Biochemist: A histidine stands out at this site, next to a phenylalanine in a loop between helices. The target is a MerR family transcriptional regulator from Rummeliibacillus pycnus.

Its sequence is: MKIGEFLEKIQSTKDTIRYYEELSLIEPLTKGDKRDYTEKDMNDFYIIKEMESLGLTIREIQTIFHIKRSAGFHSPSLLQDIQDKINGNIRKIESIEKELSIRKMKLNCLLSKLENLHNRD

The starting minibinder is: MSRRSASELIREVKRLMPSVYRAAADGDSDFTELAALLIDLLREAASRGGSEEDAEAIEDIDDRGWIFFLIWLRKAKRR

Structure prediction before any mutation:
């Protein structure tokens, strides 16, 4: 299918797809001098979006797709790399949660002090 | 002695594929065990070194496994 039909089916933009093509995340077939998008390209798009929604960076996703294309889905390296990236993202989230908790505690302490000052007399 | 040919392993994988797809489509937690079995059989088939037809079948099944993983990933997140 041509890019117009493809974009309509996946509910995305030309800029997004050109970006993913530039990064070799989506690799459509060429027929003559024109791109021919297939169901494989739709599936690749959806998995990219799923990985992004889980907090994986574009570079992490590029590494995963590189391993899949070079060694295949049955490769032990692929599943291990995906697990490592997910674990890393969980640790990043845990660190942010800790920082936000500390910030919340500091704001509550400040608010309590301001309330005491306001209620003098 | 108990080694199966690449062709025999590929036939077993093909019999497993509908169950893997169904578990993926349903977002079933059993998908991970079925996918692990699929992966183990594909690795063994690849290690046997069969015909060009066997190699092509392994590659095709491998690509389908990746698609089933995508389907499952999208479904499993919705719990």
């Amino acid at each position: 299918m041509k890019i117009g039909e493809f974009l309509e089916k996946i509910q995305s933009t030309k800029d997004t797809i050109r970006y993913y093509e530039e990064l070799s995340l989506i690799e459509p077939l060429t027929k003559g001098d024109k791109r021919d998008y297939t169901e494989k390209d739709m599936n690749d798009f959806y998995i990219i979006k799923e990985m992004e929604s889980l907090g994986l960076t574009i570079r992490e996703i590029q590494t995963i797709f590189h391993i899949k294309r070079s060694a295949g889905f049955h490769s032990p390296s692929l599943l291990q790399d995906i697990q490592d990236k997910i674990n890393g993202n969980i640790r990043k989230i845990e660190s942010i949660e800790k920082e936000l908790s500390i910030r919340k505690m500091k704001l509550n302490c400040l608010l309590s002090k301001l309330e005491n000052l306001h209620n003098r007399d | 002695m108990s080694r199966r040919s690449a062709s025999e392993l590929i036939r077993e994988v093909k019999r497993l594929m509908p169950s893997v797809y169904r578990a993926a489509a349903d977002g079933d937690s059993d998908f991970t065990e079925l996918a692990a079995l699929l992966i183990d059989l594909l690795r063994e088939a690849a290690s046997r070194g069969g015909s060009e037809e066997d190699a092509e079948a392994i590659e095709d099944i491998d690509d389908r496994g990746w698609i089933f993983f995508l389907i499952w990933l999208r479904k499993a997140k919705r719990r």

Structural biologist: That is the target's His74, beside Phe73, and the binder approaches with its second and third helices. All structures here are computed, and each substitution's effect is inferred from the predicted interface rather than measured.

Biochemist: Is I39R+I67Y predicted to be an improvement or a regression over the starting design?

Structural biologist: A large improvement, and it becomes the reference. In binder helix 2, Ile39 only rests against the target's Phe73 and His74. Arg39 keeps that packing, reaches Leu79 and hydrogen-bonds to the backbone of Phe73 and Ser75, plausibly suiting a loop with exposed carbonyls. In helix 3, Tyr67 settles against the target's Asn43, which Ile67 only grazes. Either substitution could contribute.

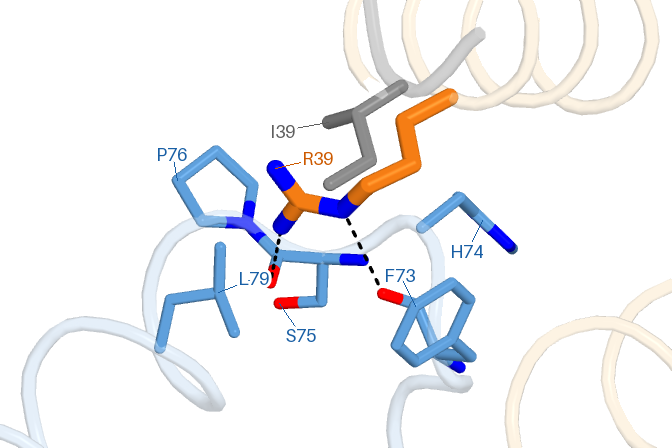
I39R beside Phe73, His74, Ser75 and Leu79, with the old side chain gray, the new one orange and target residues blue. Each close-up shows one of several predicted models, with close polar atoms joined by dashes; a bond that most other predictions lack is treated as absent in the text.

Biochemist: True or false: with R39K+R74Y, predicted binding falls below the reference.

Structural biologist: True, far below, and no reliable complex emerges. Lysine has fewer hydrogen-bond donors than Arg39, and tyrosine cannot replace the salt bridge from Arg74, in binder helix 3, to the target's Glu50.

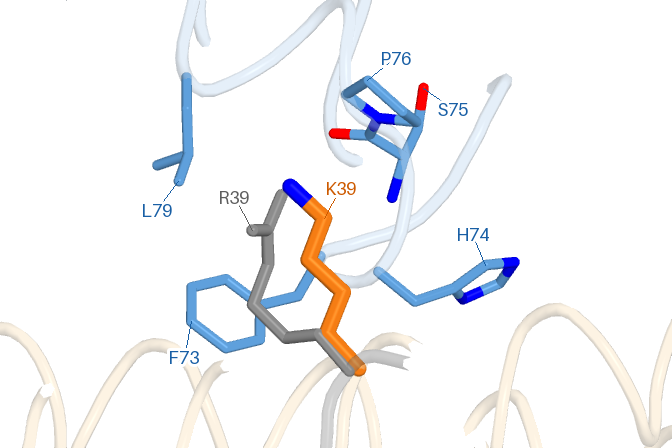
R39K laid onto the reference pose, near the target's Phe73, His74 and Ser75.

Biochemist: Would R39A+F69Y+K77E strengthen the modelled grip?

Structural biologist: No, it weakens it greatly, leaving the placement uncertain. Alanine cannot make Arg39's hydrogen bonds. In helix 3, Tyr69 adds a hydroxyl where Phe69 meets the target's nonpolar Phe73 and Ile82, and Glu77 would probably repel Glu50, the target partner of Lys77.

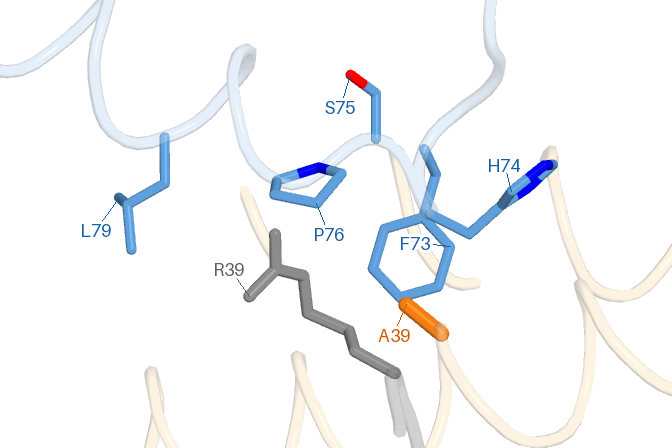
R39A near the target's Phe73, His74 and Ser75.

Biochemist: Is L42E+R43M a predicted step forward or back?

Structural biologist: A long step back, with no dependable binding mode. Both helix 2 residues lie against the target's His74 in the reference. Glutamate puts charge into Leu42's nonpolar contact, and methionine cannot reproduce Arg43's hydrogen bond to the histidine's backbone.

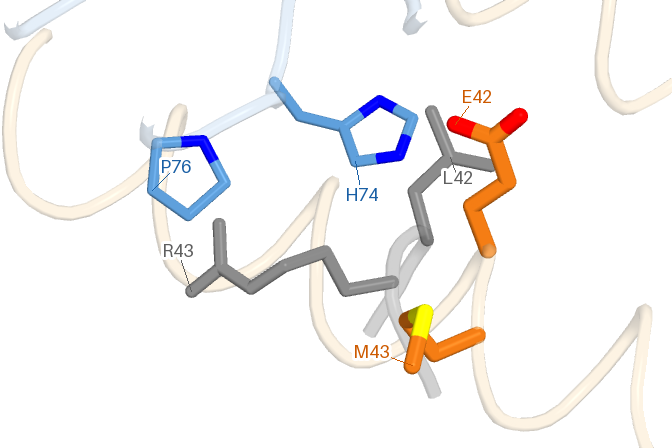
L42E and R43M beside the target's His74 and Pro76.

Biochemist: True or false: R43W+K77R is expected to bind less well than the reference.

Structural biologist: True, it is predicted to be weaker. Trp43 covers the target's His74, Ser75 and Pro76 but loses the backbone hydrogen bond. Arg77 keeps lysine's contacts with the target's Glu50, Ser53 and Leu54, so I suspect the tryptophan.

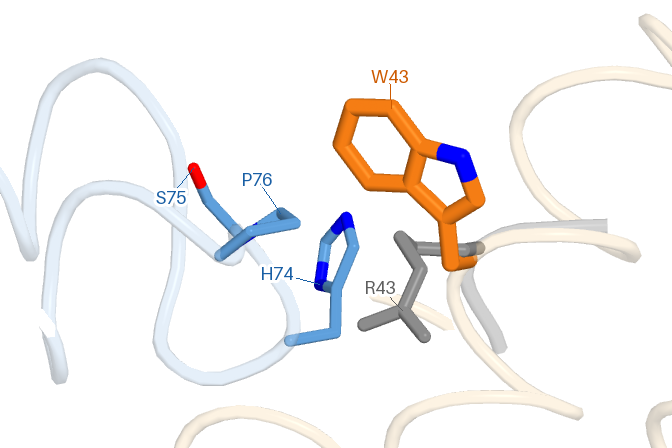
R43W against the target's His74, Ser75 and Pro76.

Biochemist: Would R39I+R74K tighten predicted binding?

Structural biologist: No, it loosens it. Ile39 retains the packing on the target's Phe73, His74 and Leu79 without the backbone hydrogen bonds, while Lys74 touches Glu50 without a salt bridge. Proximity alone seems a poor replacement for those polar links.

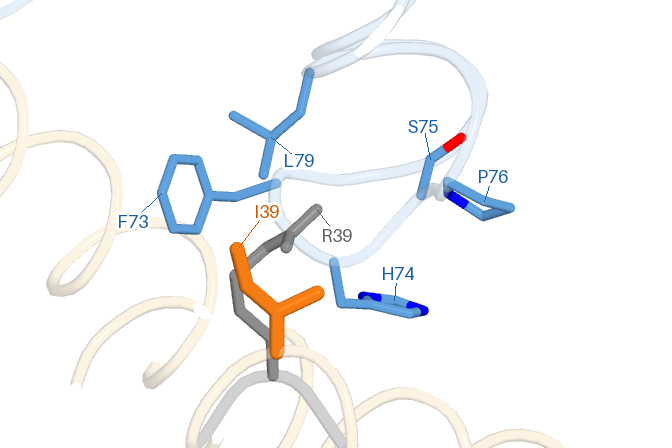
R39I near the target's Phe73, His74 and Leu79.

Biochemist: Does I58V+L73E come out as a computed improvement or a regression?

Structural biologist: A large regression, without a credible pose. In binder helix 3, Ile58 only brushes the target's His74, whereas Leu73 lies against Glu50. Glutamate there would bring like charges together, the likelier problem.

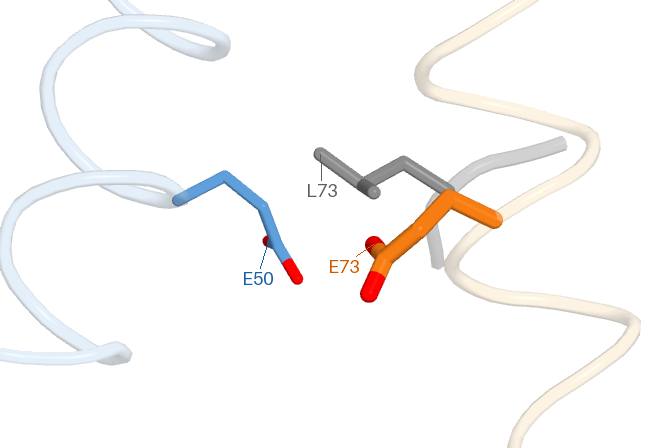
L73E laid onto the reference pose, beside the target's Glu50.

Biochemist: True or false: R39S+F69M+R74I lowers the predicted affinity.

Structural biologist: True, sharply, and the docking becomes unreliable. Serine is probably too short for Arg39's loop bonds, methionine removes the aromatic ring against the target's Phe73, and isoleucine cannot pair with Glu50. Their effects cannot be separated.

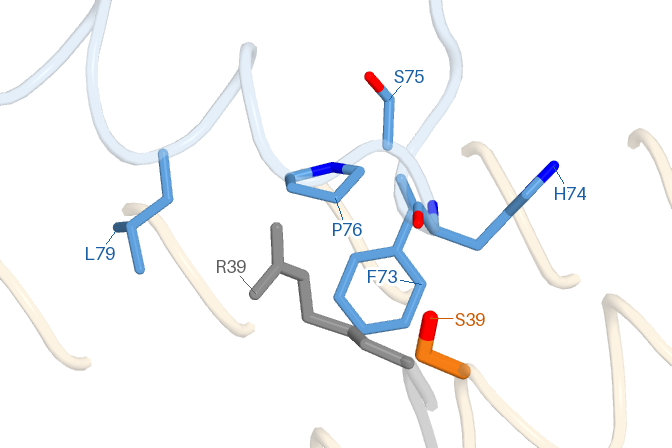
R39S near the target's Phe73, His74 and Ser75.

Biochemist: Would R39M+W66E give a firmer hold in the prediction?

Structural biologist: No, a far weaker one, with no trustworthy arrangement. Trp66, in helix 3, fills a largely hydrophobic pocket including the target's Ile47, Met51, Ile64, Phe73, Leu78 and Ile82. Glutamate would likely leave a cavity and bury a charge. Met39 also forfeits arginine's hydrogen bonds.

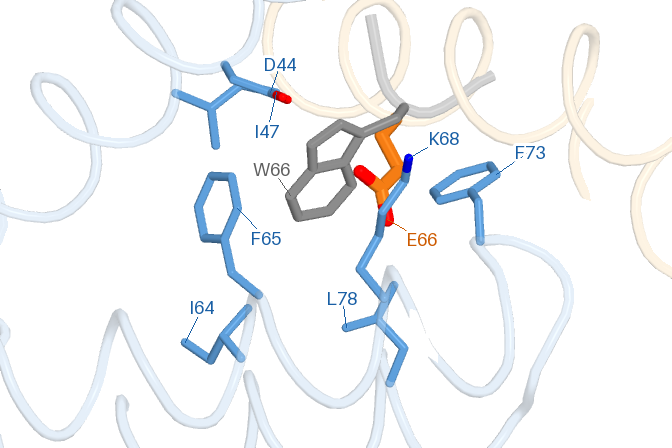
W66E laid onto the reference pose, among the target's Ile47, Ile64, Phe73 and Leu78.

Biochemist: Is R39A+L73T a predicted gain or loss?

Structural biologist: A large loss. Of Arg39's loop contacts, Ala39 keeps only a touch on the target's His74, and Thr73 loses leucine's contact with Glu50. Both smaller side chains appear to fall short.

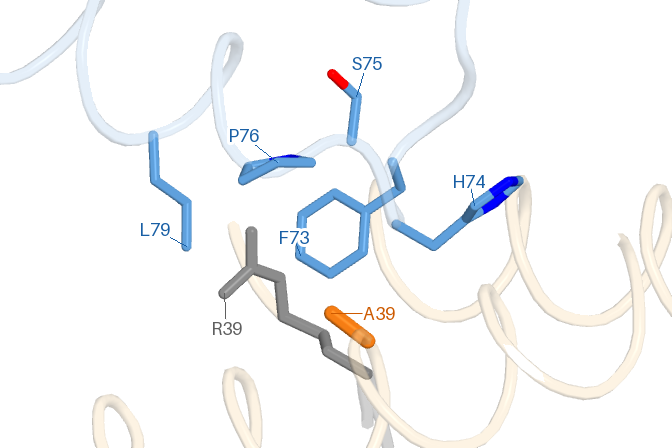
R39A beside the target's Phe73, His74 and Leu79.

Biochemist: True or false: R39K+R43K binds less well in the model.

Structural biologist: True, it is weaker. Lys39 bonds to the target's Phe73 backbone but loses Ser75 and Leu79. Lys43 keeps its packing but drops the bond to His74. Charge is conserved, so arginine's reach and branched donor group probably matter.

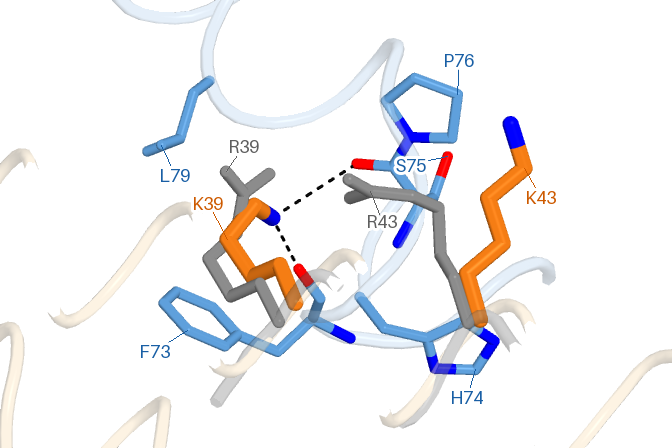
R39K and R43K along the target's Phe73, His74, Ser75 and Pro76.

Biochemist: Would R43H+L70D reinforce the computed grip?

Structural biologist: No, it weakens it greatly. His43 loses the bond to the target's His74 backbone. In helix 3, Leu70 spans the target's Tyr46, Ile47 and Glu50, but Asp70 reaches only Ile47, and an acid probably suits that neighborhood poorly. Binder Arg74 also loses its salt bridge, although Ala46 gains a contact with His74.

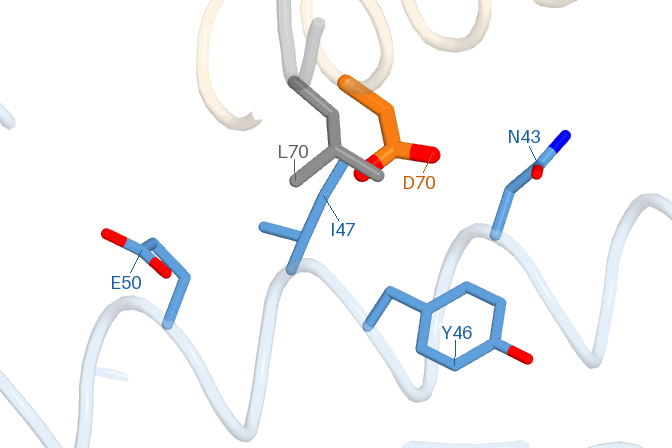
L70D near the target's Tyr46, Ile47 and Glu50.

Biochemist: In predicted binding, is L42K+R74W+K77Q an advance or a setback?

Structural biologist: A large setback, with no convincing complex. Both salt bridges to the target's Glu50 lose their positive partner, and lysine puts a charge where Leu42 meets His74. Any of these could contribute.

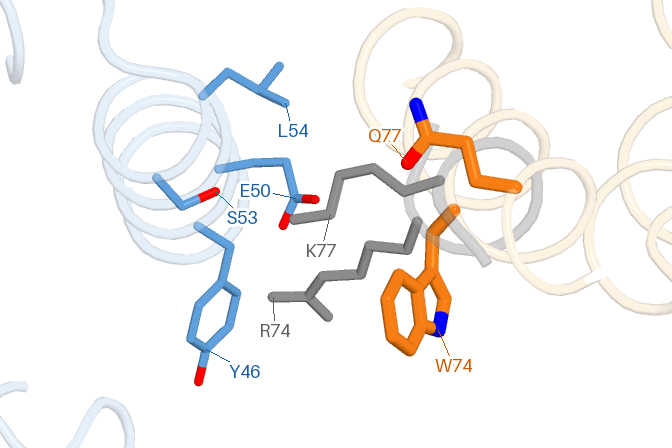
R74W and K77Q laid onto the reference pose, near the target's Tyr46, Glu50 and Ser53.

Biochemist: True or false: M17L+L70M+K77R is expected to trail the reference.

Structural biologist: False; it is predicted to bind better and becomes the reference. Met70 keeps the target's Ile47 and trades Tyr46 and Glu50 for Met51, perhaps because its flexible chain fits toward the hydrophobic pocket. Arg77 preserves lysine's contacts, and position 17, in helix 1, stays off the target. Binder Leu38 now meets Phe73 and Asp62 pairs with the target's Lys68, while some packing elsewhere is lost. No substitution takes sole credit.

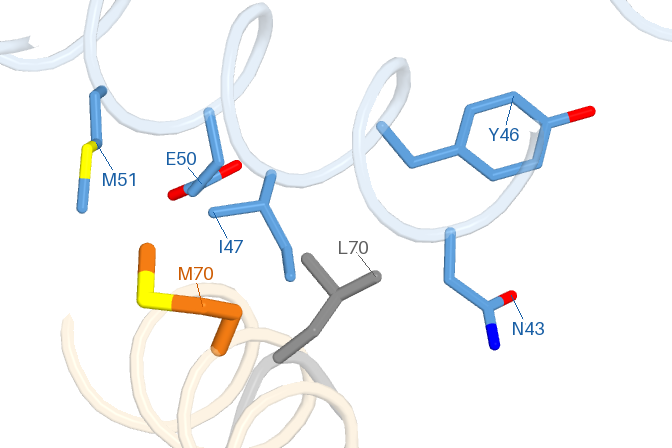
L70M beside the target's Tyr46, Ile47, Glu50 and Met51.

Biochemist: Would D62V+G65W strengthen the predicted interaction?

Structural biologist: No, it weakens it drastically, and the pose becomes doubtful. In helix 3, Asp62 pairs with the target's Lys68 and hydrogen-bonds to the Phe73 and His74 backbone and the histidine's side chain. Valine can do none of that, and tryptophan may crowd Phe73 where Gly65 leaves room.

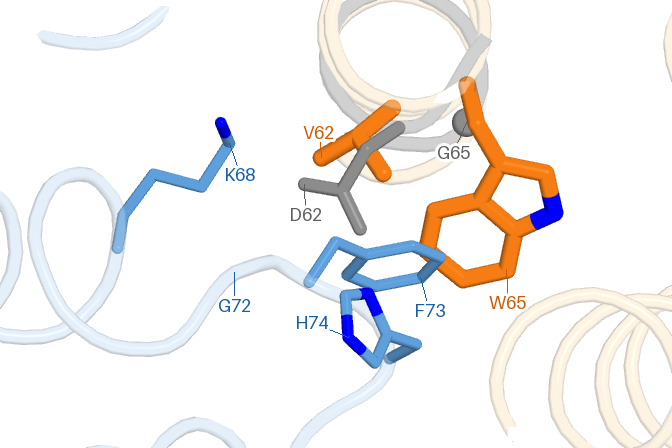
D62V and G65W laid onto the reference pose, near the target's Lys68, Phe73 and His74.

Biochemist: Is F69L+M70L a modelled improvement or a regression?

Structural biologist: A regression. Leu69 keeps the target's Phe73 but loses Leu79, and Leu70 returns from Met51 to Tyr46 and Glu50. The binder's Leu38 contact and Asp62 salt bridge also disappear, though some earlier packing returns. Phenylalanine and methionine together seem to fit better.

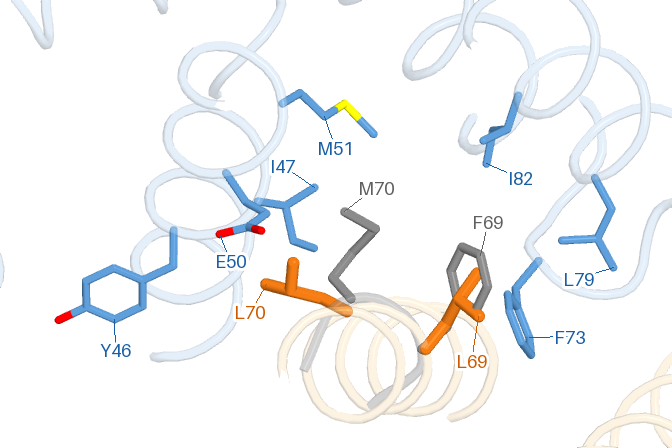
F69L and M70L near the target's Ile47, Met51, Phe73 and Leu79.

Biochemist: True or false: with Y21K+I71E, predicted binding falls short of the reference.

Structural biologist: False; it is predicted to improve, and this candidate becomes the reference. Neither position 21, in helix 1, nor 71, in helix 3, steadily touches the target before or after. Binder Tyr67 gains hydrogen bonds to the target's Lys40 and Asp44, but the effect seems indirect, and the contacts do not reveal its cause.

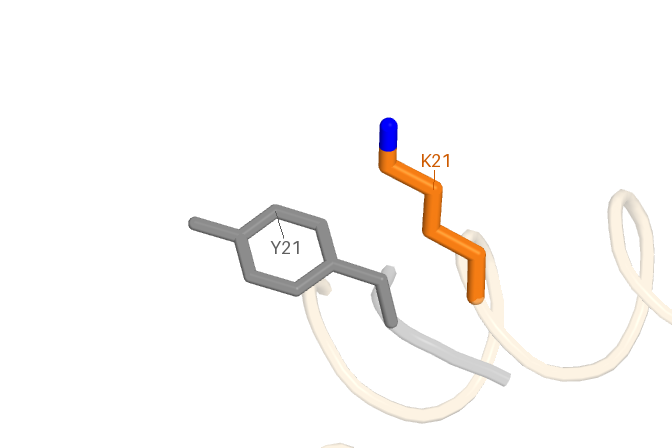
Y21K, with no target residue close enough to be drawn.

Biochemist: Which design comes out best overall?

Structural biologist: That last candidate, carrying M17L+Y21K+I39R+I67Y+L70M+I71E+K77R. It is predicted to bind far better than the start, with a confidently modelled interface.

Its sequence is: MSRRSASELIREVKRLLPSVKRAAADGDSDFTELAALLRDLLREAASRGGSEEDAEAIEDIDDRGWYFFMEWLRKARRR

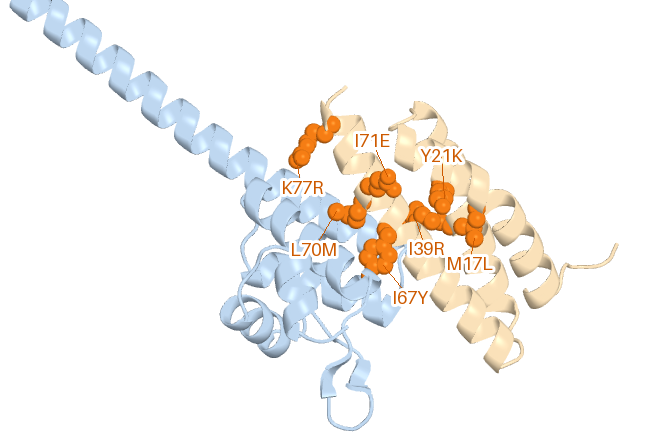
The final complex, with the target pale blue, the binder pale orange and side chains that differ from the start as orange spheres.

Biochemist: What does this target want from a binder?

Structural biologist: The predictions favor a polar grip on the loop around the target's His74: arginines at binder positions 39 and 43 and aspartate at 62 bonding to its backbone, with Leu38 and Leu42 alongside. They favor Trp66 in the hydrophobic pocket, flanked by Phe69 and Met70. At the edges, they favor Tyr67 toward the target's Lys40 and Asp44, Asp62 and Asp63 toward Lys68, and a positive side chain at 77 toward Glu50.

Because the substitutions come in groups, individual preferences remain inferences. The predictions argue against replacing the loop-binding arginines, even with lysine, placing acids in the pocket or near Glu50, stripping the positive charges near that glutamate, and adding bulk at binder position 65.